# A minibinder against a moss ACB domain

The starting design was an 86-residue minibinder against an ACB domain-containing protein from the moss Ceratodon purpureus.

Target sequence: MGLEDESQKMSPAVVETKEIPDSVNHADKLEEEFQKAVQEAKDIPDSIDHMDKLTLYGLFKTATVGKCNIEDPGMLNITANAKYRAWKLFEGKTKDEAKAEYITKITQIREDL

Starting binder: DDLERILRRFLRIFERILEYFQQQKEHDEDDDDDDDDDDDFRWLKFPNSPESILYYFYFYLLQQGGPSPRITRIYRRLLRRIRRSQ

Here is the predicted structure of the unmutated complex.
Amino acid sequence: MGLEDESQKMSPAVVETKEIPDSVNHADKLEEEFQKAVQEAKDIPDSIDHMDKLTLYGLFKTATVGKCNIEDPGMLNITANAKYRAWKLFEGKTKDEAKAEYITKITQIREDL
Amino acid sequence: DDLERILRRFLRIFERILEYFQQQKEHDEDDDDDDDDDDDFRWLKFPNSPESILYYFYFYLLQQGGPSPRITRIYRRLLRRIRRSQ
């Protein structure tokens, strides 16, 4: 509704104030919010639930790398195995989806502290 | 069945991991601990305590076929044993 009204209002030659397209603005804003959430995550205590830690790890790797690109580390390093499996859990998400979910998860964890 | 075999194999590995960490505490304290391959998560620790390692084992089993009552009972028994030895 508003975009159609804005298009009709922009029929006059308003050249000097051309806006960045909303899709570009949205992507830049998402990246800024994601990086803010990454910084806020550093205030989260180490005592949070193991599942939340693994969830944050998997979402972060998918948000920054995407599909899991490492080999299965095997059972002899169980911590690396858990991290790998957490990444595999979320690898089907797009980077933007993972960023949005990471932001939401950080907010939820911080509200429950 | 397959879950029983996986659990049995993992319990052997889990016991050797615990022995390894106990030996590392006394013998190889000055070793590098670069098992995190990414600086992005150094701020959020993944501890190597017996309880945490048991949870990572349980998480692995959940990923292999979802929770079963047998796996859950074994997990709870091991968790209680670890807590009593603490």

The binder's third helix laid Tyr55, Tyr56, Phe59 and Tyr60 across a target surface that included His50, Met51, Leu54, Ile78, Ala82 and Arg85. The preceding loop brought Phe41 and Phe46 against the target's Tyr57 and its neighbors, while helix 1 reached the target's Met75 and Ile78.

All structures and binding effects here were computed, and none was measured. Each round applied substitutions to the parent, the best design up to that point.

## Helix 3 and the preceding loop

Round 1 combined I13F/N48L/Q63N. The binder's Ile13 had no consistent target contact, Asn48 hydrogen-bonded to the target's Thr79, and Gln63 rested against the target's Arg85. The variant was a poorer predicted binder and could not be placed reliably. Leucine cannot make that side-chain hydrogen bond, which is one possible cause among the three changes.

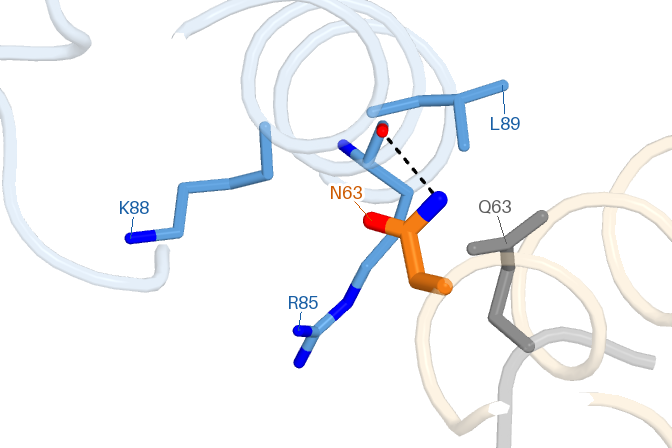
Q63N near the target's Arg85, Lys88 and Leu89, with the old side chain gray, the new one orange and target residues blue. Only one of the repeated predictions is pictured each time, with dashes for its possible hydrogen bonds; the text goes by what most predictions agree on, which may be fewer bonds.

In round 2, R42A trimmed a loop arginine that had no regular partner on the target. This gave a better predicted binder, which became the parent. Alanine showed no regular partner either, so contacts did not explain the gain. Removing a long, positive side chain may have helped the loop approach a lysine-rich surface.

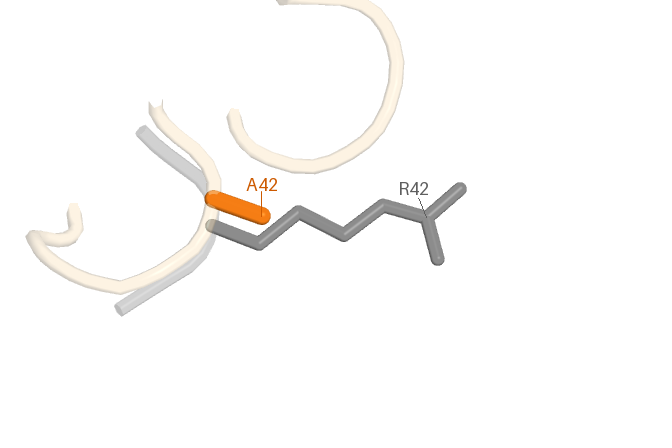
R42A, with no target residue near enough to draw.

Round 3 tried D32E/F41E/L44V, all in loops. Asp32 made no lasting contact, Phe41 lay against the target's Leu56, Tyr57 and Phe60, and Leu44 met the target's Asp46 and Lys53. The result was a better predicted binder, and all three substitutions were kept. Glu41 retained only the target's Phe60, which Ala42 now touched too, while Val44 sat against the target's Lys53 and Leu56. The loop may have settled into a better fit, though no single substitution could be credited.

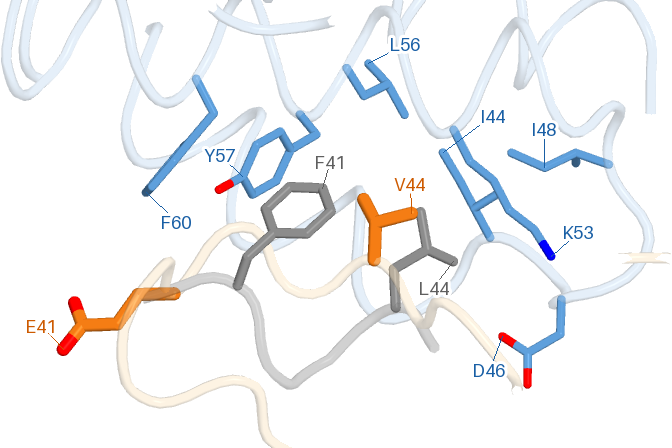
L44V and F41E beside the target's Asp46, Lys53, Leu56, Tyr57 and Phe60.

## The central face and its acidic surroundings

Round 4 introduced I53F where the binder's helix 3 met the target's Ile78. It produced a much poorer predicted binder with no dependable pose. Both residues are hydrophobic, so the likely trouble was shape: a broad, rigid ring may not fit where branched isoleucine did.

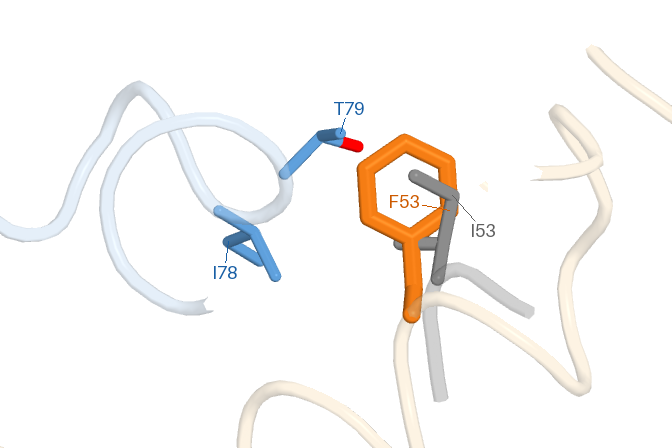
I53F next to the target's Ile78 and Thr79.

D40Q, in round 5, neutralized a helix 2 aspartate that no longer held on to the target. Predicted binding was essentially unchanged, and the parent stayed. Glutamine found no partner either, suggesting that this charge mattered little.

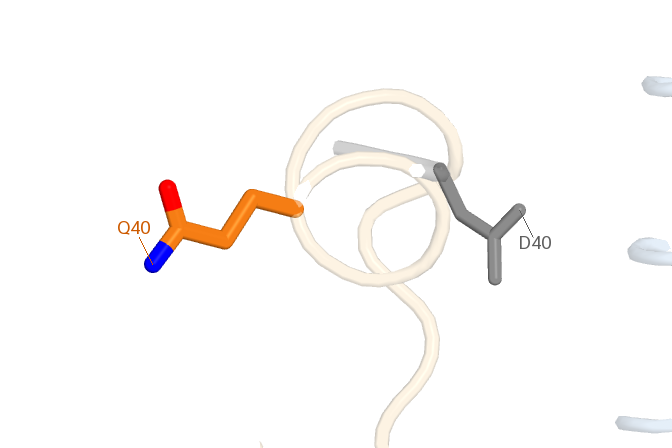
D40Q, with the old binder overlaid on the new pose and no target residue in drawing range.

Round 6 brought together E41K/S52D/F59Y. Glu41 touched the target's Phe60, Ser52 hydrogen-bonded to the target's His50, and Phe59 nestled among the target's Met51, Leu54, Ala82, Arg85 and Ala86. This was a far poorer predicted binder, and its position on the target was uncertain. A hydroxyl in that mostly nonpolar patch could be costly, but so could the charge reversal or the new aspartate.

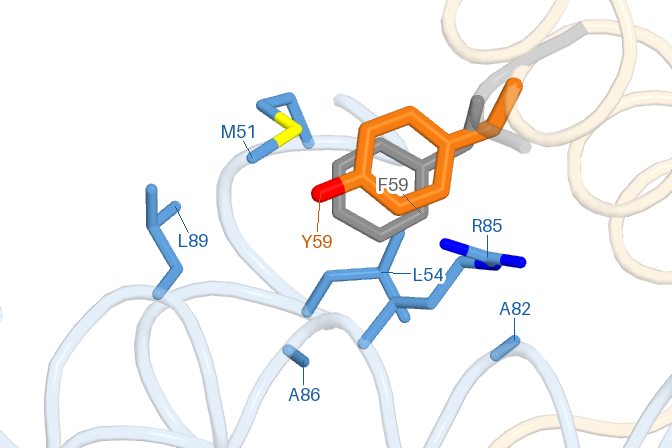
F59Y among the target's Met51, Leu54, Ala82, Arg85 and Ala86.

In round 7, Y56T replaced the helix 3 tyrosine covering the target's Ile78, Thr79 and Ala82. A much poorer predicted binder resulted, without a trustworthy bound arrangement. Threonine is probably too short to cover the same surface, and it is also less comfortable in a helix.

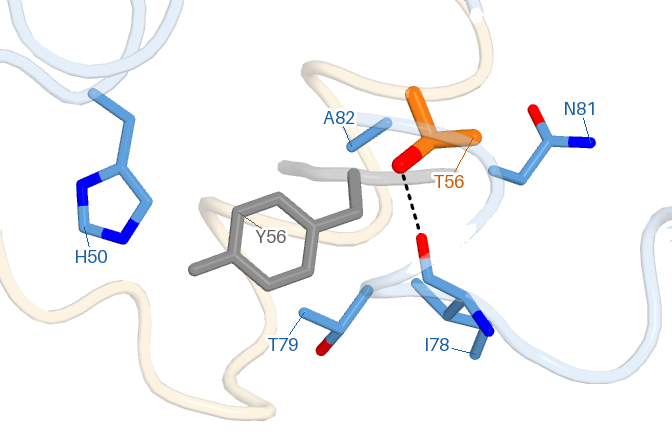
Y56T facing the target's Ile78, Thr79 and Ala82.

Round 8 tested Q64E at a helix 3 glutamine that only grazed the target's Arg85. The variant was neither a better nor a poorer predicted binder and was not retained. Glu64 did form a salt bridge with that arginine. Exposed ion pairs often bring little net benefit, because both charges already interact well with water.

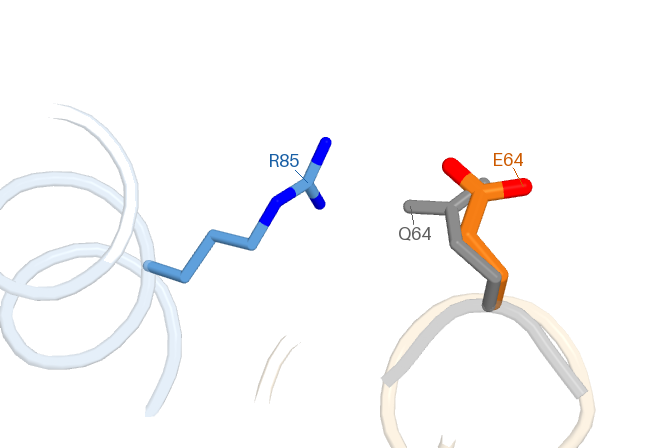
Q64E beside the target's Arg85.

D37W/E41L/Y56L followed in round 9. Asp37 had no settled contact, Glu41 met the target's Phe60, and Tyr56 covered the target's Ile78, Thr79 and Ala82. The combination made a far poorer predicted binder, with no convincing placement. Together with round 7, it suggested that position 56 needs a ring's breadth, although the other substitutions could also have been responsible.

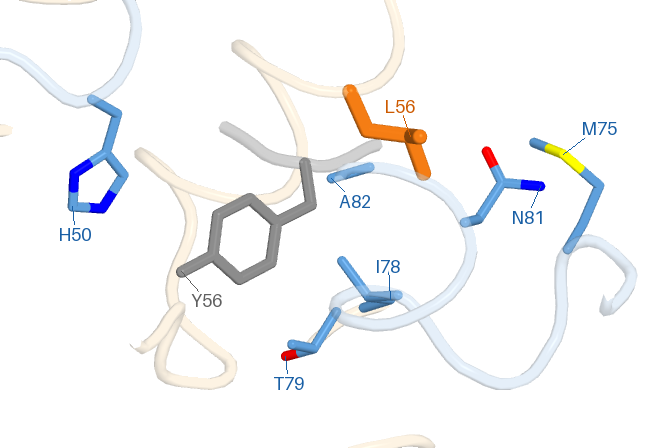
Y56L near the target's His50, Ile78, Thr79 and Ala82.

Round 10 made the substitution E51L, where the binder's glutamate leaned against the target's His50. The design became a much poorer predicted binder, and its pose was unresolved. Glutamate may offer the histidine a polar partner or stabilize the beginning of helix 3, but the contacts alone did not explain so large a loss.

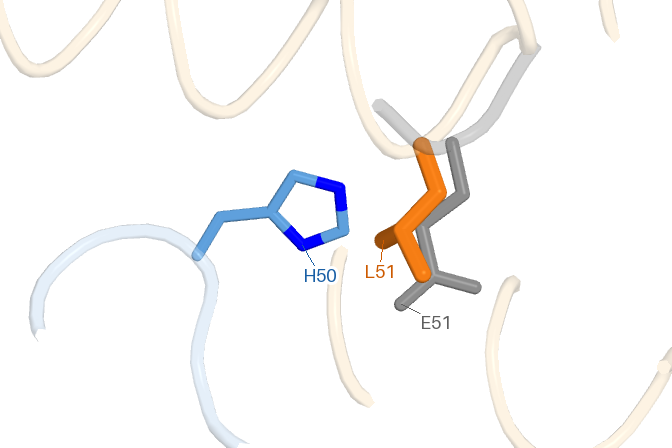
E51L alongside the target's His50.

## The loop, helix 1 and the edge of helix 3

Round 11 put A42F in the loop, where alanine now touched the target's Tyr57 and Phe60. It yielded a poorer predicted binder. The ring reached the target's Leu56 and Tyr57, but the binder's Glu41, Val44 and Lys45 each lost a contact, despite gains nearby. Since alanine had also outperformed arginine, a small residue seemed to suit this loop.

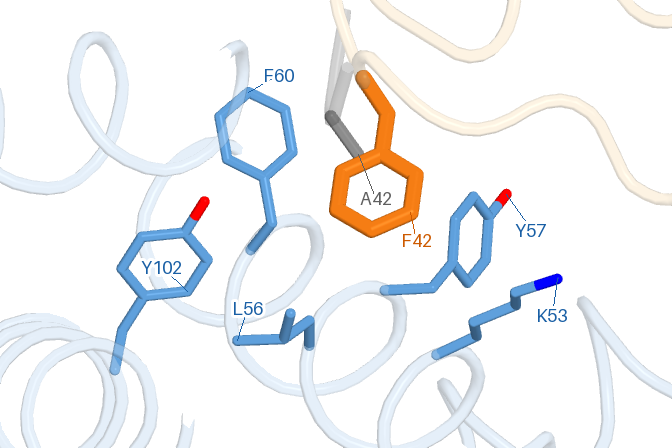
A42F near the target's Leu56, Tyr57 and Phe60.

Round 12 joined F21H/D34P/Q64E. Neither Phe21 in helix 1 nor Asp34 in a loop engaged the target consistently, and Gln64 brushed the target's Arg85. This variant was a far better predicted binder and took over as parent.

His21 hydrogen-bonded to the backbone of the target's Leu76 and Ile78 and touched Asn77 between them. The binder's Ile13 and Ile17 gained contacts along the same stretch, Glu64 formed its salt bridge, and Pro34 remained unengaged. Histidine's ring nitrogens can bond to exposed backbone as phenylalanine cannot, plausibly anchoring helix 1. Q64E alone had made no difference, but His21 was never separated from the proline, which may have stiffened its loop.

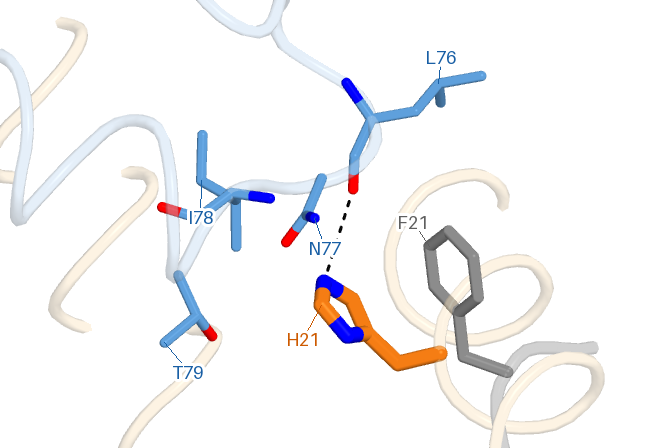
F21H by the target's Leu76, Asn77 and Ile78, with the old binder overlaid on the new pose.

G65L, in round 13, added a side chain at a helix 3 position with no stable target contact. It left a comparable predicted binder and was not adopted. Leucine also stayed clear of the target, and any help it gave the helix did not show.

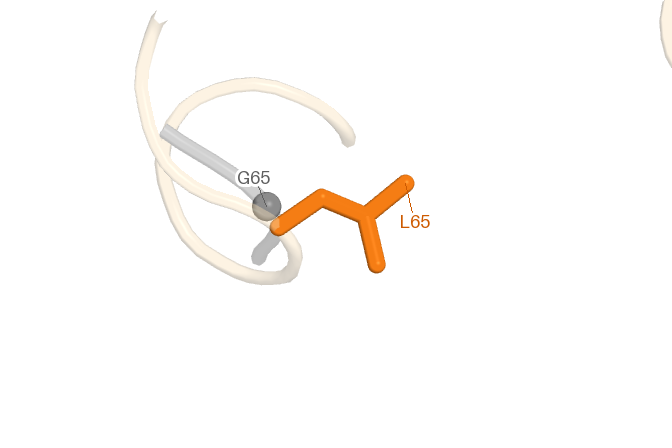
G65L, with no target residue close enough to show.

## The aromatic side chains and their neighbors

Round 14 combined N48Q/Y55F/L62Q. Asn48 hydrogen-bonded to the target's Thr79, Tyr55 lay over the target's His50, Met51 and Leu54, and Leu62 had no regular contact. Despite two conservative swaps, the design was a much poorer predicted binder. Gln48 and Phe55 kept the same partners, yet the binder's Ile13 and Ile17 lost their hold on the target's Met75, Leu76 and Ile78. Helix 1 may have shifted, though the responsible substitution was unclear.

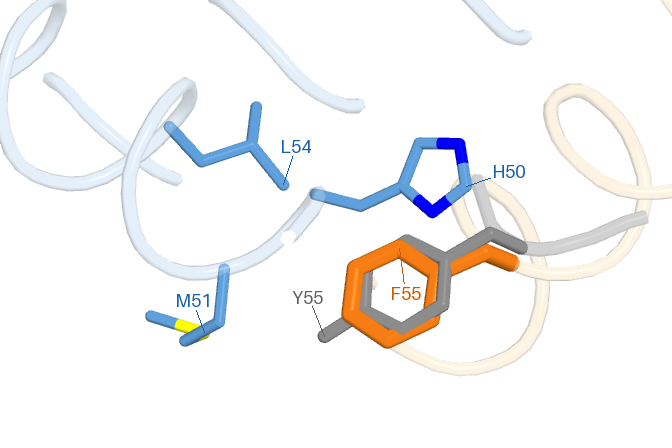
Y55F against the target's His50, Met51 and Leu54.

Round 15 tried W43G/Y60F/I74V. Trp43 rested on the target's Lys42, Tyr60 touched the target's Met75, Ile78 and Arg85, and Ile74 in helix 4 had no persistent contact. Predicted binding held about level, so the parent remained. Phe60 on the binder kept the tyrosine's partners, Gly43 skimmed the target's Ala41, and the binder's Ala42 gained a backbone hydrogen bond to the target's Tyr102. A more flexible loop may have offset losses elsewhere.

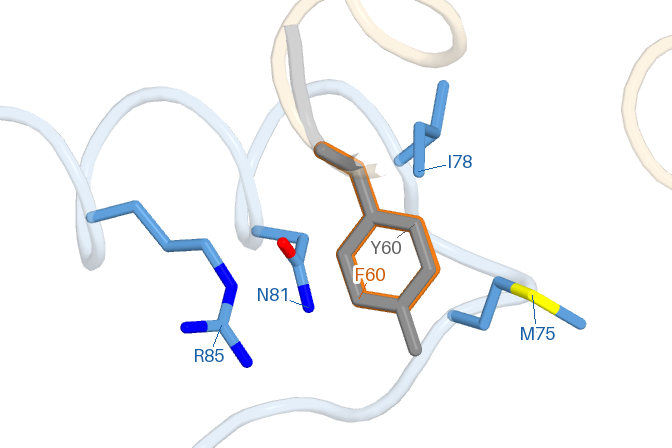
Y60F near the target's Met75, Ile78 and Arg85.

In round 16, D36A removed a helix 2 charge that by then had no consistent target partner. The variant was an equivalent predicted binder and was set aside. Ala36 was unengaged, while the binder's Asp33 formed a salt bridge with the target's Lys83, hinting at redundancy in this acidic stretch.

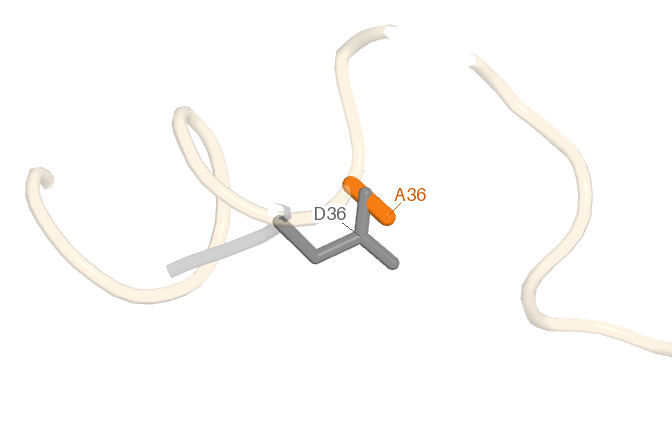
D36A, with no target residue within drawing distance.

Round 17 tested Y60F alone, at the tyrosine touching the target's Met75, Ile78 and Arg85. Here it gave a poorer predicted binder. The phenylalanine kept the target's Met75 and Arg85 but lost Ile78. The hydroxyl may help position the ring, a role that the accompanying substitutions in round 15 could have masked.

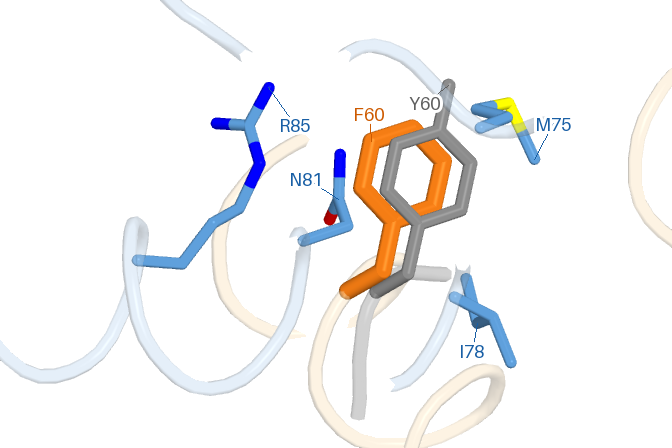
Y60F on its own, beside the target's Met75, Ile78, Asn81 and Arg85.

## What this target wants

The best design came from round 12 and carried F21H/D32E/D34P/F41E/R42A/L44V/Q64E. It was a far better predicted binder than the start, with a confidently modelled interface.

Final binder: DDLERILRRFLRIFERILEYHQQQKEHDEDDEDPDDDDDDEAWVKFPNSPESILYYFYFYLLQEGGPSPRITRIYRRLLRRIRRSQ

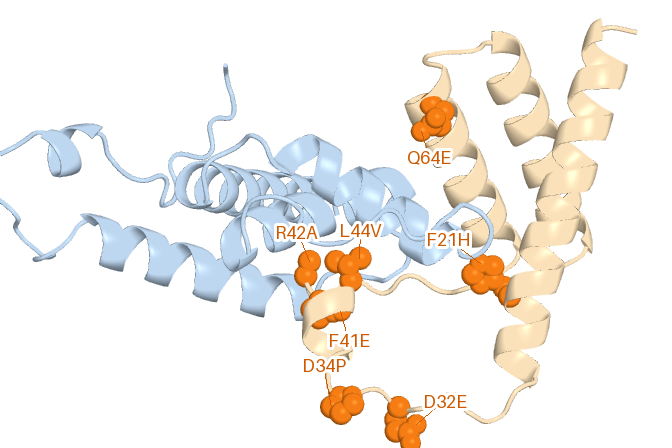
The final complex, with the target pale blue, the binder pale orange and side chains changed from the start as orange spheres.

The predictions favor an aromatic face on the binder's helix 3: Tyr55 and Phe59 over the target's Met51 and Leu54, with Tyr56, Tyr60 and the smaller Ile53 around the target's Ile78. They also favor keeping Glu51 near the target's His50.

In the binder's loop, the preferred design placed small Ala42 by the target's Phe60, Val44 and Phe46 against the target's Lys53, and Asn48 within hydrogen-bonding reach of the target's Thr79. Helix 1 supplied hydrophobic Ile13 and Ile17 and hydrogen-bonding His21 along the target's Met75 to Ile78, although histidine's benefit was seen only in combination.

The predictions argue against bulk at binder positions 42 and 53, a small residue at 56, leucine at 51, and removing Tyr60's hydroxyl on its own. Changing individual charges at binder positions 36, 40 and 64 offered little, even when a new salt bridge appeared.